User: Which surface of the bacterial DUF2693 domain-containing protein does this 94-residue minibinder cover?

Target: MKQKKRPASQTEAMKLRWKKRIVFEKGYTEMCAEWMAERLEALTDHLQYGHAAIAYQKQNGDFKLVKATLIYYEAEFHKKYDPTQIEGAVVYWNVDEQRWTTFQMENFMEWRPIV

Starting binder: DEELEEKLKEEILELLEEMAEEIADSDEERKKMKKLLKSVKKAKDNSNELIVMGYRFTWKALEAGGSEKLEEMIEKMTDLLEALYEQVRKRNAQ

Computed backbone of the complex, before any changes:
Amino acid sequence: MKQKKRPASQTEAMKLRWKKRIVFEKGYTEMCAEWMAERLEALTDHLQYGHAAIAYQKQNGDFKLVKATLIYYEAEFHKKYDPTQIEGAVVYWNVDEQRWTTFQMENFMEWRPIV
Amino acid sequence: DEELEEKLKEEILELLEEMAEEIADSDEERKKMKKLLKSVKKAKDNSNELIVMGYRFTWKALEAGGSEKLEEMIEKMTDLLEALYEQVRKRNAQ
């Protein structure tokens, strides 16, 4: 049975907040930040049911590529994952390091699903 | 140095425009990509934004699979992105 997804208006408001943060923090163009927010929304949806490779930059500019999931989130934190609560830090389970960690959304580059 | 970084950004922008012609799935998507690149070119030159764009276009190109031309573009973009990334890293370390 398919889980009920949040209202479309809530999703659009969330992506708008993310776009605005990315513009504010990085000075990217509106169109680039919008594209990033769309990819981030899709990522947060995918991570709840699967694994992804995520590319992002650390504060020092170094490139980082991680294997990530949110499959264990409900069991660990005793609540449903809610991406509308993301203000900047995107939490994920690092599969290789076996720990929870974060990246800031404005440092996001791209992702792809892992089988 | 700053002159090298500016030249790398110019080369990356040129290549992104060429890649958009090859990786778009439709005329509509191609126009959208070109509009995005025009917007980026007009903004304050931001090396991190170009790095993000380069990786995204490269990733899309790898998914499309390809022609020999596209494979050459991927290799060139990869080299340019590594060079720009190193310039940004050196600058941030100072």
């Amino acid at each position: 049975m398919k889980q009920k997804k949040r209202p479309a208006s809530q999703t659009e408001a969330m992506k708008l907040r993310w776009k605005k943060r990315i513009v504010f923090e990085k000075g990217y163009t509106e169109m680039c930040a919008e594209w990033m927010a769309e990819r981030l929304e899709a990522l947060t949806d995918h991570l709840q049911y699967g694994h992804a490779a995520i590319a992002y930059q650390k504060q020092n500019g170094d490139f980082k590529l991680v294997k990530a999931t949110l499959i264990y989130y409900e069991a660990e934190f005793h609540k449903k994952y809610d991406p509308t609560q993301i203000e900047g830090a995107v939490v994920y389970w690092n599969v290789d390091e076996q720990r929870w960690t974060t990246f800031q959304m404005e440092n996001f580059m791209e992702w792809r699903p892992i089988v | 140095d700053e002159e090298l970084e500016e030249k790398l950004k110019e080369e990356i922008l040129e290549l992104l425009e060429e890649m958009a012609e090859e990786i778009a799935d439709s005329d509509e998507e191609r126009k959208k990509m070109k509009k995005l690149l025009k917007s980026v070119k007009k903004a304050k030159d931001n090396s991190n934004e170009l790095i993000v764009m380069g990786y995204r276009f490269t990733w899309k190109a790898l998914e499309a699979g390809g022609s020999e031309k596209l494979e050459e573009m991927i290799e060139k973009m990869t080299d340019l992105l590594e060079a720009l990334y190193e310039q940004v890293r050196k600058r941030n370390a100072q």

Advisor: It covers a helix and the neighboring strands and loops. The target's helix presents M31, C32, W35 and M36, just after a loop carrying Y28 and T29. Its strands contribute Q57, G61 to F63, and M109 to R112. The binder faces this surface with its second, third and fourth helices.

All structures and binding effects here are computed by a model rather than measured. Each design is built on and compared with the best one so far, called the reference.

User: What does N46M+F57I+Y85N do to the binder?

Advisor: It is predicted to destabilize the complex. In the starting binder, loop residue N46 has no steady contact, F57 in helix 3 rests on target W35, and Y85 in helix 4 lies against target G61 and hydrogen-bonds to D62. The variant cannot be placed reliably, so its contacts offer no explanation, and no single mutation can be blamed.

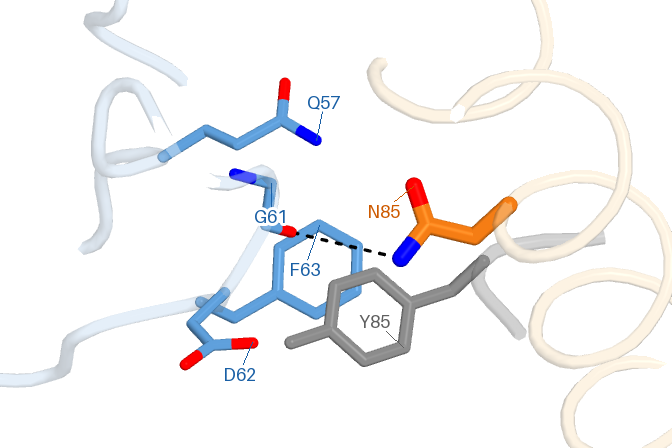
Y85N is shown with the old side chain in gray, the new one in orange, and target Q57, G61, D62 and F63 in blue. Throughout, dashed lines are the polar contacts of just the one model drawn; the text follows the consensus of the predictions, so the two can differ.

User: How about V40L+N48A+R56K?

Advisor: This design is less likely to bind, by the model. Binder V40 and N48 only graze target T29 and Y28, respectively, while R56 lies on target W35 and E110, near the target's positively charged R39. Lysine keeps that like charge, but the new pose is too uncertain to interpret.

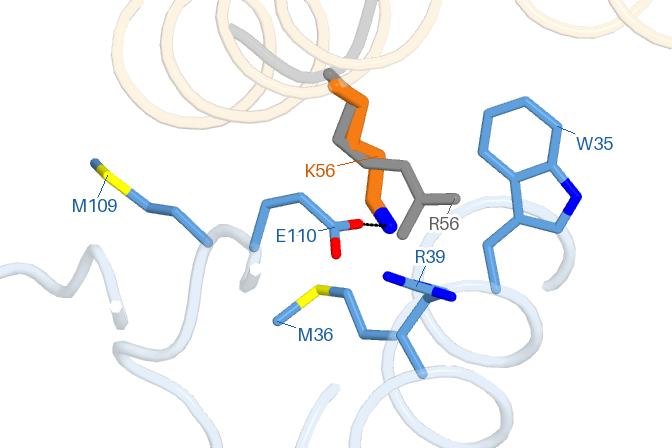
R56K is shown near target W35, R39 and E110.

User: And R56M alone?

Advisor: R56M is predicted to stabilize the complex and becomes the reference. In helix 3, methionine keeps arginine's contacts with target W35 and E110 and adds M36. Elsewhere, binder M33 now meets target W35, and binder S39 meets target M31. A flexible, nonpolar side chain probably suits this hydrophobic patch while removing repulsion from target R39.

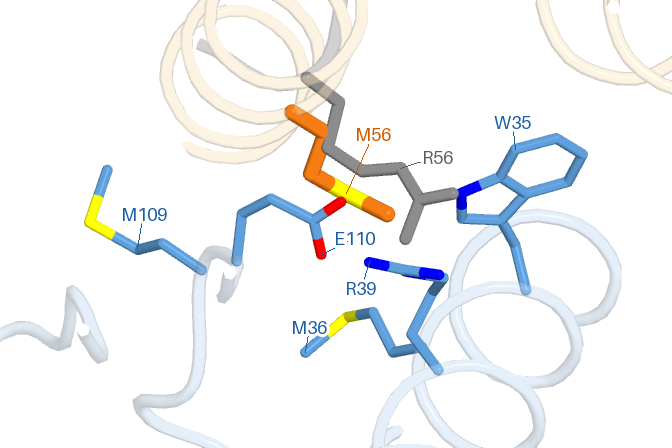
R56M is shown with target W35, M36, R39 and E110.

User: What happens with K35V?

Advisor: Binding becomes less likely, by the model. Lysine and valine at this helix 2 position both touch target M31, so the contacts do not explain the difference. Valine's weaker tendency to form helices is one possible cause.

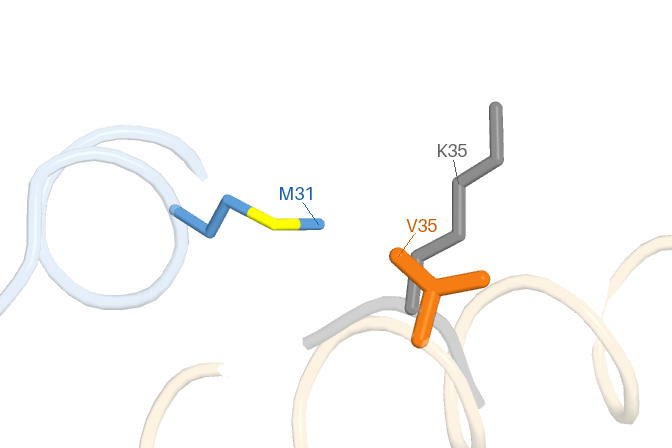
K35V is shown beside target M31.

User: What about W59F?

Advisor: It is predicted to destabilize the complex. Binder W59 in helix 3 spans target A53, A55, L65, E110, W111 and R112. Phenylalanine keeps only the E110 to R112 stretch, and binder S39 also loses target M31. The smaller ring seems unable to reach across the strands as tryptophan does.

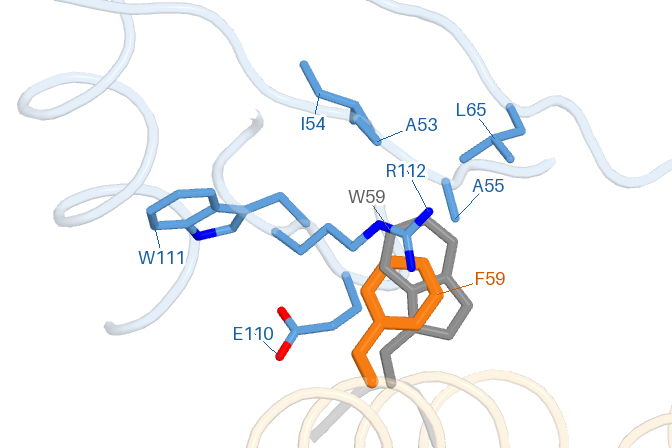
W59F is shown with target A53 to A55, L65 and E110 to R112.

User: How does Y55V+Y85N fare?

Advisor: The pair is predicted to stabilize the complex greatly, and both mutations join R56M in the reference. In helix 3, V55 keeps tyrosine's contact with target M109 but gives up F63. In helix 4, N85 stays against target F63 and exchanges the hydrogen bond that Y85 makes to the G61 backbone in the R56M design for one to target Q57.

Binder N46 also gains a hydrogen bond to the target's K26 backbone and contact with Y28, while binder R89 forms a salt bridge with target D62. Replacing two bulky rings may let the binder settle better, although neither mutation can be credited alone. Y85N also appears in the less favorable N46M+F57I+Y85N, so a combination's outcome is no verdict on each member.

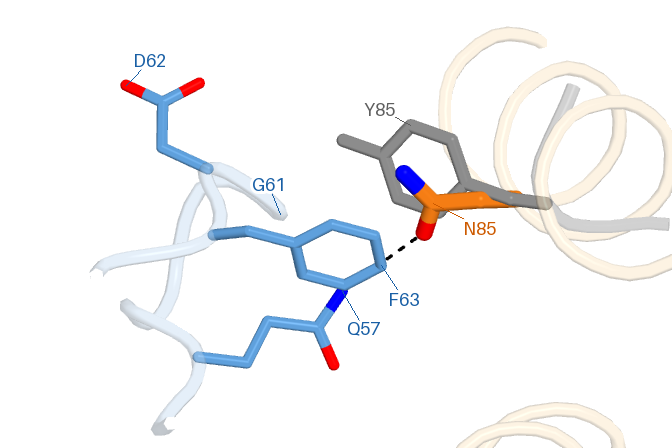
Y85N is shown among target Q57, G61, D62 and F63.

User: Does K35R change anything?

Advisor: Predicted stability stays about the same, and the reference keeps K35. Arginine rests on target M31 just as lysine does, consistent with one long, positive side chain substituting for another.

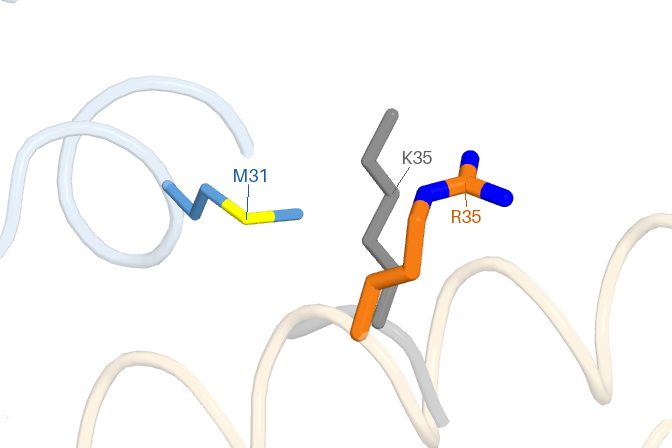
K35R is shown next to target M31.

User: What is the effect of N46V+E49R+E63R?

Advisor: The design is far less likely to bind, by the model, and has no dependable pose. In the reference, binder E49 in helix 3 sits against target Y28, T29 and C32, hydrogen-bonding to both the backbone and side chain of T29. Binder N46 bonds to the target's K26 backbone, and binder E63 brushes target R112. Arginine cannot accept hydrogen bonds as glutamate does, and valine has no polar side-chain group, so lost bonds to the target loop are a plausible cause.

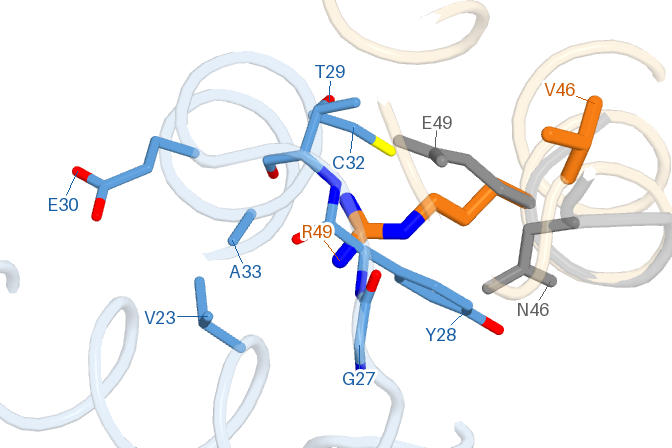
E49R+N46V is shown near target Y28, T29 and C32, with the variant laid onto the earlier design's pose.

User: And E29I+M77E+N85Q?

Advisor: Together they are predicted to destabilize the complex. Binder positions 29 and 77 have no lasting target contact before or after. Q85 bonds to the target's G61 backbone in place of asparagine's contacts with Q57 and F63, and binder S39 and N46 lose their partners. The longer amide may fit less well, though the other mutations could affect the binder's own fold.

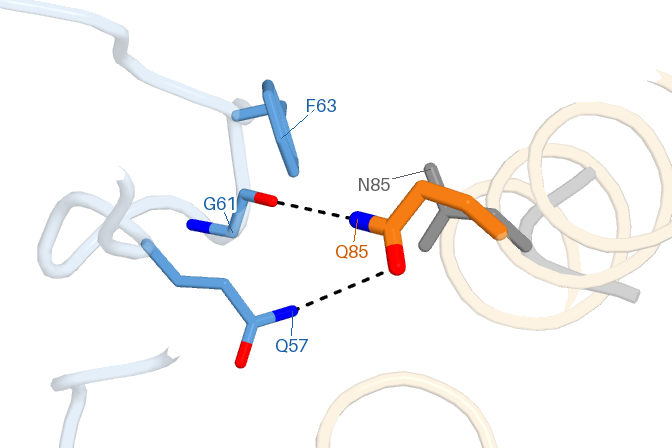
N85Q is shown with target Q57, G61 and F63.

User: What does S39R+V40R+N46M give?

Advisor: It is predicted to destabilize the complex severely. In helix 2, binder position 39 leaves target M31 and only skims T29, while position 40 loses its faint touch on T29. M46 makes neither of asparagine's contacts with target K26 and Y28, and binder M56 loses target E110. Two large, adjacent positive residues may be hard to accommodate here, but their effect cannot be separated from that of N46M.

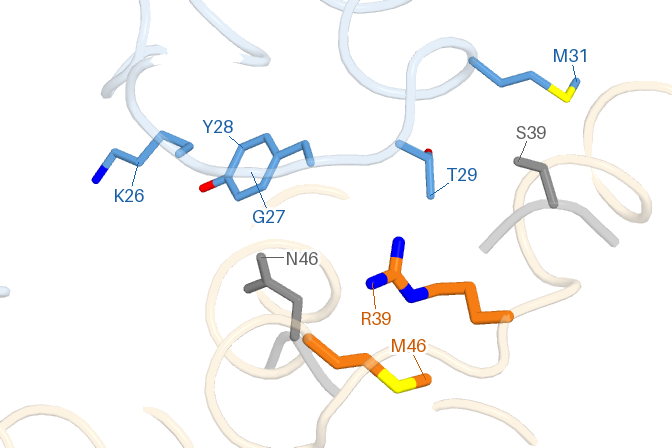
N46M+S39R is shown with target K26, Y28, T29 and M31.

User: How does E63D compare?

Advisor: It is about as likely to bind as the reference, by the model, and is not kept. Either acid at this helix 3 position makes only glancing contact with target R112, so length appears to matter little.

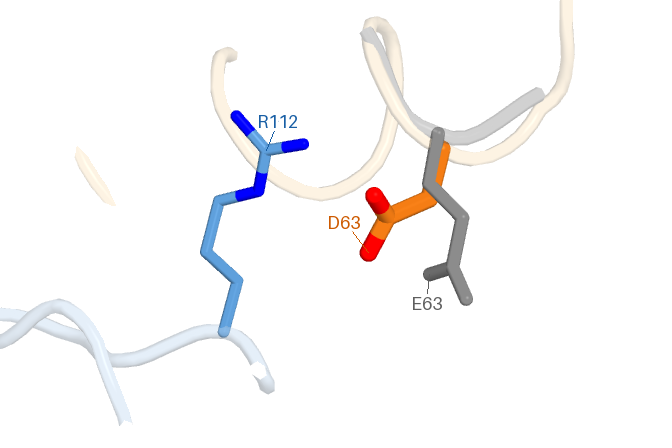
E63D is shown beside target R112.

User: And E63P at the same position?

Advisor: Predicted stability is again essentially unchanged, so E63 stays. Proline also just grazes target R112. It removes the charge and can distort a helix, yet neither change carries an evident cost here.

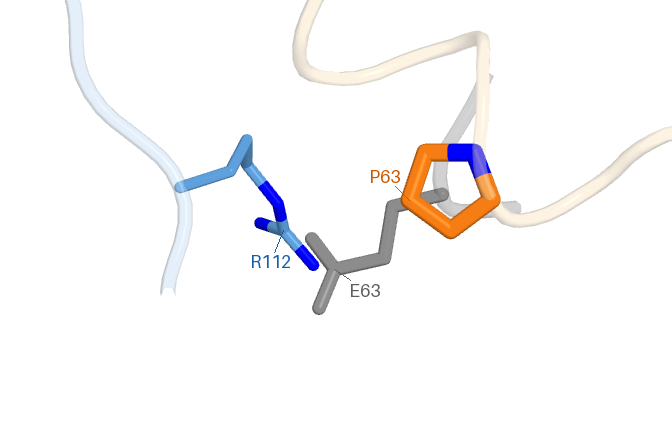
E63P is shown near target R112.

User: What about R89K?

Advisor: R89K makes the design more likely to bind, by the model, and enters the reference. Lysine in helix 4 preserves the salt bridge to target D62 and adds contact with G61. Its compact charged tip may fit this spot better than arginine's broad one.

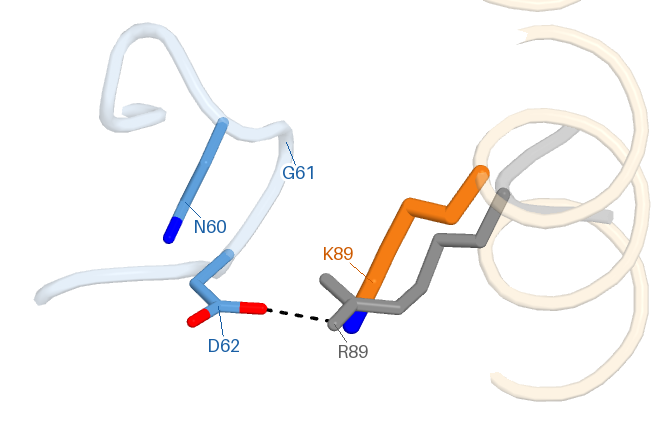
R89K is shown with target N60, G61 and D62.

User: How does L36F+N46V+W59V turn out?

Advisor: The complex is predicted to be strongly destabilized. In helix 2, F36 touches target M31, C32 and W35, as leucine does. However, V46 loses target K26 and Y28, and V59 retains only E110 and R112 from tryptophan's broad footprint on the target. That echoes W59F and suggests a need for a large ring, although the other mutations may contribute.

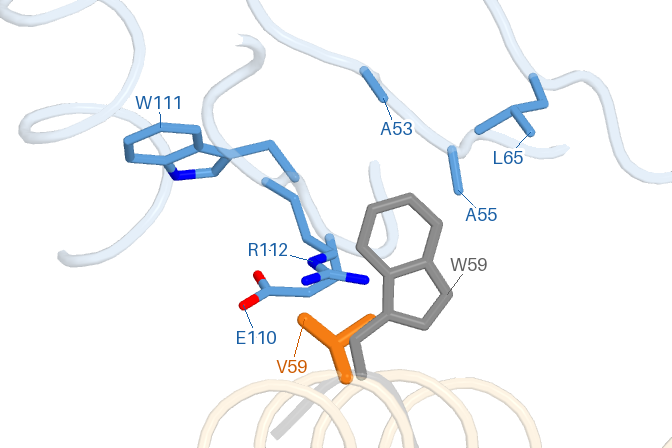
W59V is shown with target A53, A55, L65 and E110 to R112.

User: What does K35R do now that the binder carries K89?

Advisor: It leaves the likelihood of binding about level, by the model. Both side chains again lean on target M31, and lysine is retained.

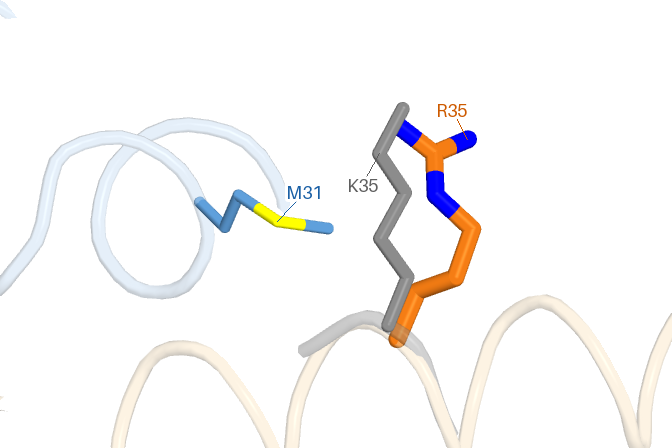
K35R is shown alongside target M31.

User: What happens with M56Q+N85S?

Advisor: Binding is much less likely, by the model. In this reference, binder M56 nestles against target W35, M36 and M109. Glutamine instead touches target E110 and hydrogen-bonds to W35 and the M109 backbone. S85 loses asparagine's bonds to target Q57 and the G61 backbone, along with its contact with F63, and binder K89 slips off G61. The new hydrogen bonds apparently cannot make up for the lost nonpolar packing and helix 4 contacts.

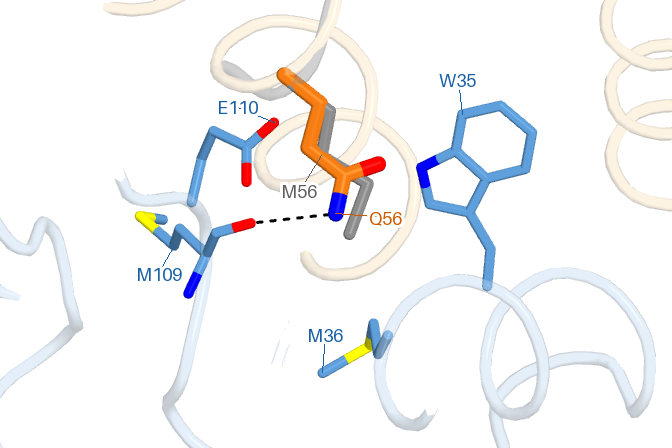
M56Q is shown among target W35, M36, M109 and E110.

User: And E49Q+V55I+L81F?

Advisor: This combination is predicted to destabilize the complex greatly. Q49 keeps the hydrogen bonds to target T29 and contact with Y28 and C32, but no longer packs against T29. I55 still meets target M109, and F81 loses leucine's marginal contact with target F63. Binder S39 gains a bond to target T29, while binder M56 loses target M36. These modest shifts do not readily explain so large an effect, though losing the charge at position 49 may matter.

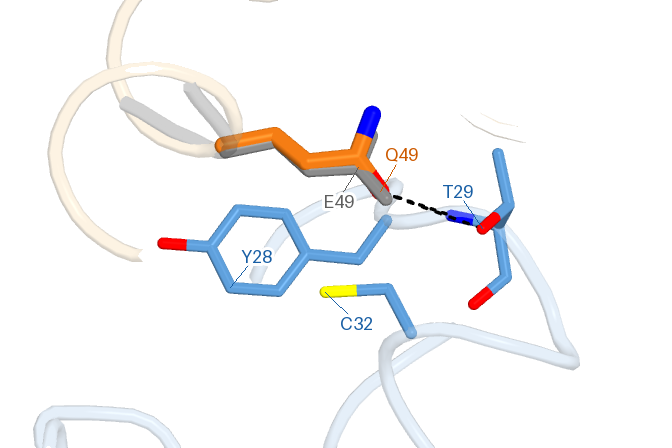
E49Q is shown with target Y28, T29 and C32.

User: What does V40A+E49D+V52M do?

Advisor: It is predicted to stabilize the complex, and all three mutations are carried forward. A40 grazes target T29 as valine does, and D49 preserves glutamate's charge, packing and hydrogen bonds. In helix 3, M52 keeps valine's contacts with target Y28, M36 and M109 and extends to C32 and W35.

Binder N48 takes over the bond to the target's K26 backbone from N46, which also leaves Y28. Binder V55 gains target F63, and binder M33 loses target W35. Fuller packing by methionine is a plausible explanation, but no design isolates it.

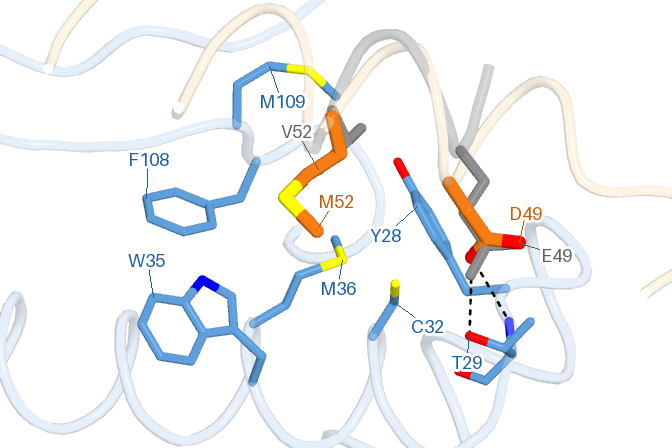
V52M+E49D is shown with target Y28, T29, C32, W35, M36 and M109.

User: How about I51L+M56V?

Advisor: The pair is predicted to leave stability about the same and is not adopted. In helix 3, L51 trades isoleucine's packing against target F63 for light touches on Q57, F63 and M109. V56 keeps target E110 but loses W35. In this setting a smaller nonpolar residue seems sufficient at 56, perhaps because binder M52 also covers W35.

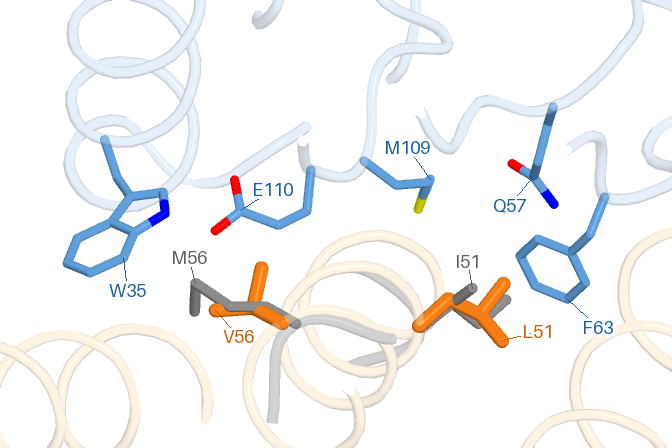
M56V+I51L is shown with target W35, Q57, F63, M109 and E110.

User: Which design ranks best overall?

Advisor: The one carrying V40A+E49D+V52M+Y55V+R56M+Y85N+R89K. It is far more likely to bind than the starting binder, by the model, and its interface is predicted with confidence.

Its sequence: DEELEEKLKEEILELLEEMAEEIADSDEERKKMKKLLKSAKKAKDNSNDLIMMGVMFTWKALEAGGSEKLEEMIEKMTDLLEALNEQVKKRNAQ

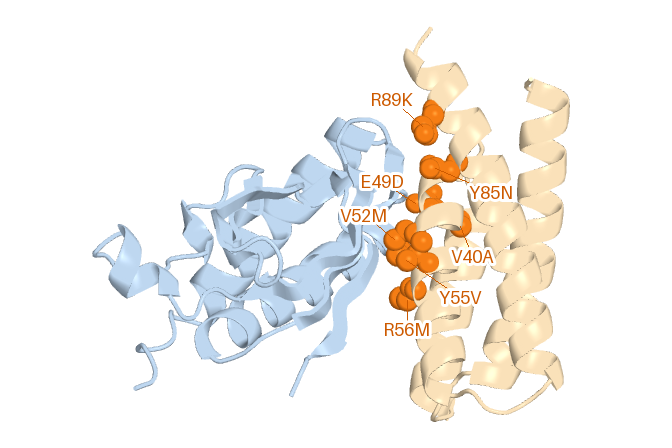
The whole final complex is shown with the target in pale blue, the binder in pale orange, and side chains that differ from the start as orange spheres.

User: What does this target want from a binder?

Advisor: The predictions favor a nonpolar center on helix 3. In the best design, binder M52 and M56, supported by L36 from helix 2, cover the patch around target W35. Binder I51 and V55 meet target F63, and a tryptophan at 59 spans the strands.

Around that center, they favor well-placed polar groups: an acid at binder position 49 to bond with target T29, an asparagine at 46 or 48 for the target's K26 backbone, asparagine at 85 for target Q57 and G61, and lysine at 89 for target D62. Binder position 35 accepts lysine or arginine. Position 63 tolerates aspartate or proline in an earlier reference, although E63 forms a salt bridge with target R112 in the best design.

Single mutations argue against arginine at binder position 56, a smaller ring at 59 and valine at 35. With less certainty, because the evidence comes from combinations, the predictions also disfavor removing the acid at 49, pairing glutamine at 56 with serine at 85, placing arginines at 39 and 40, and keeping bulky tyrosines at both 55 and 85.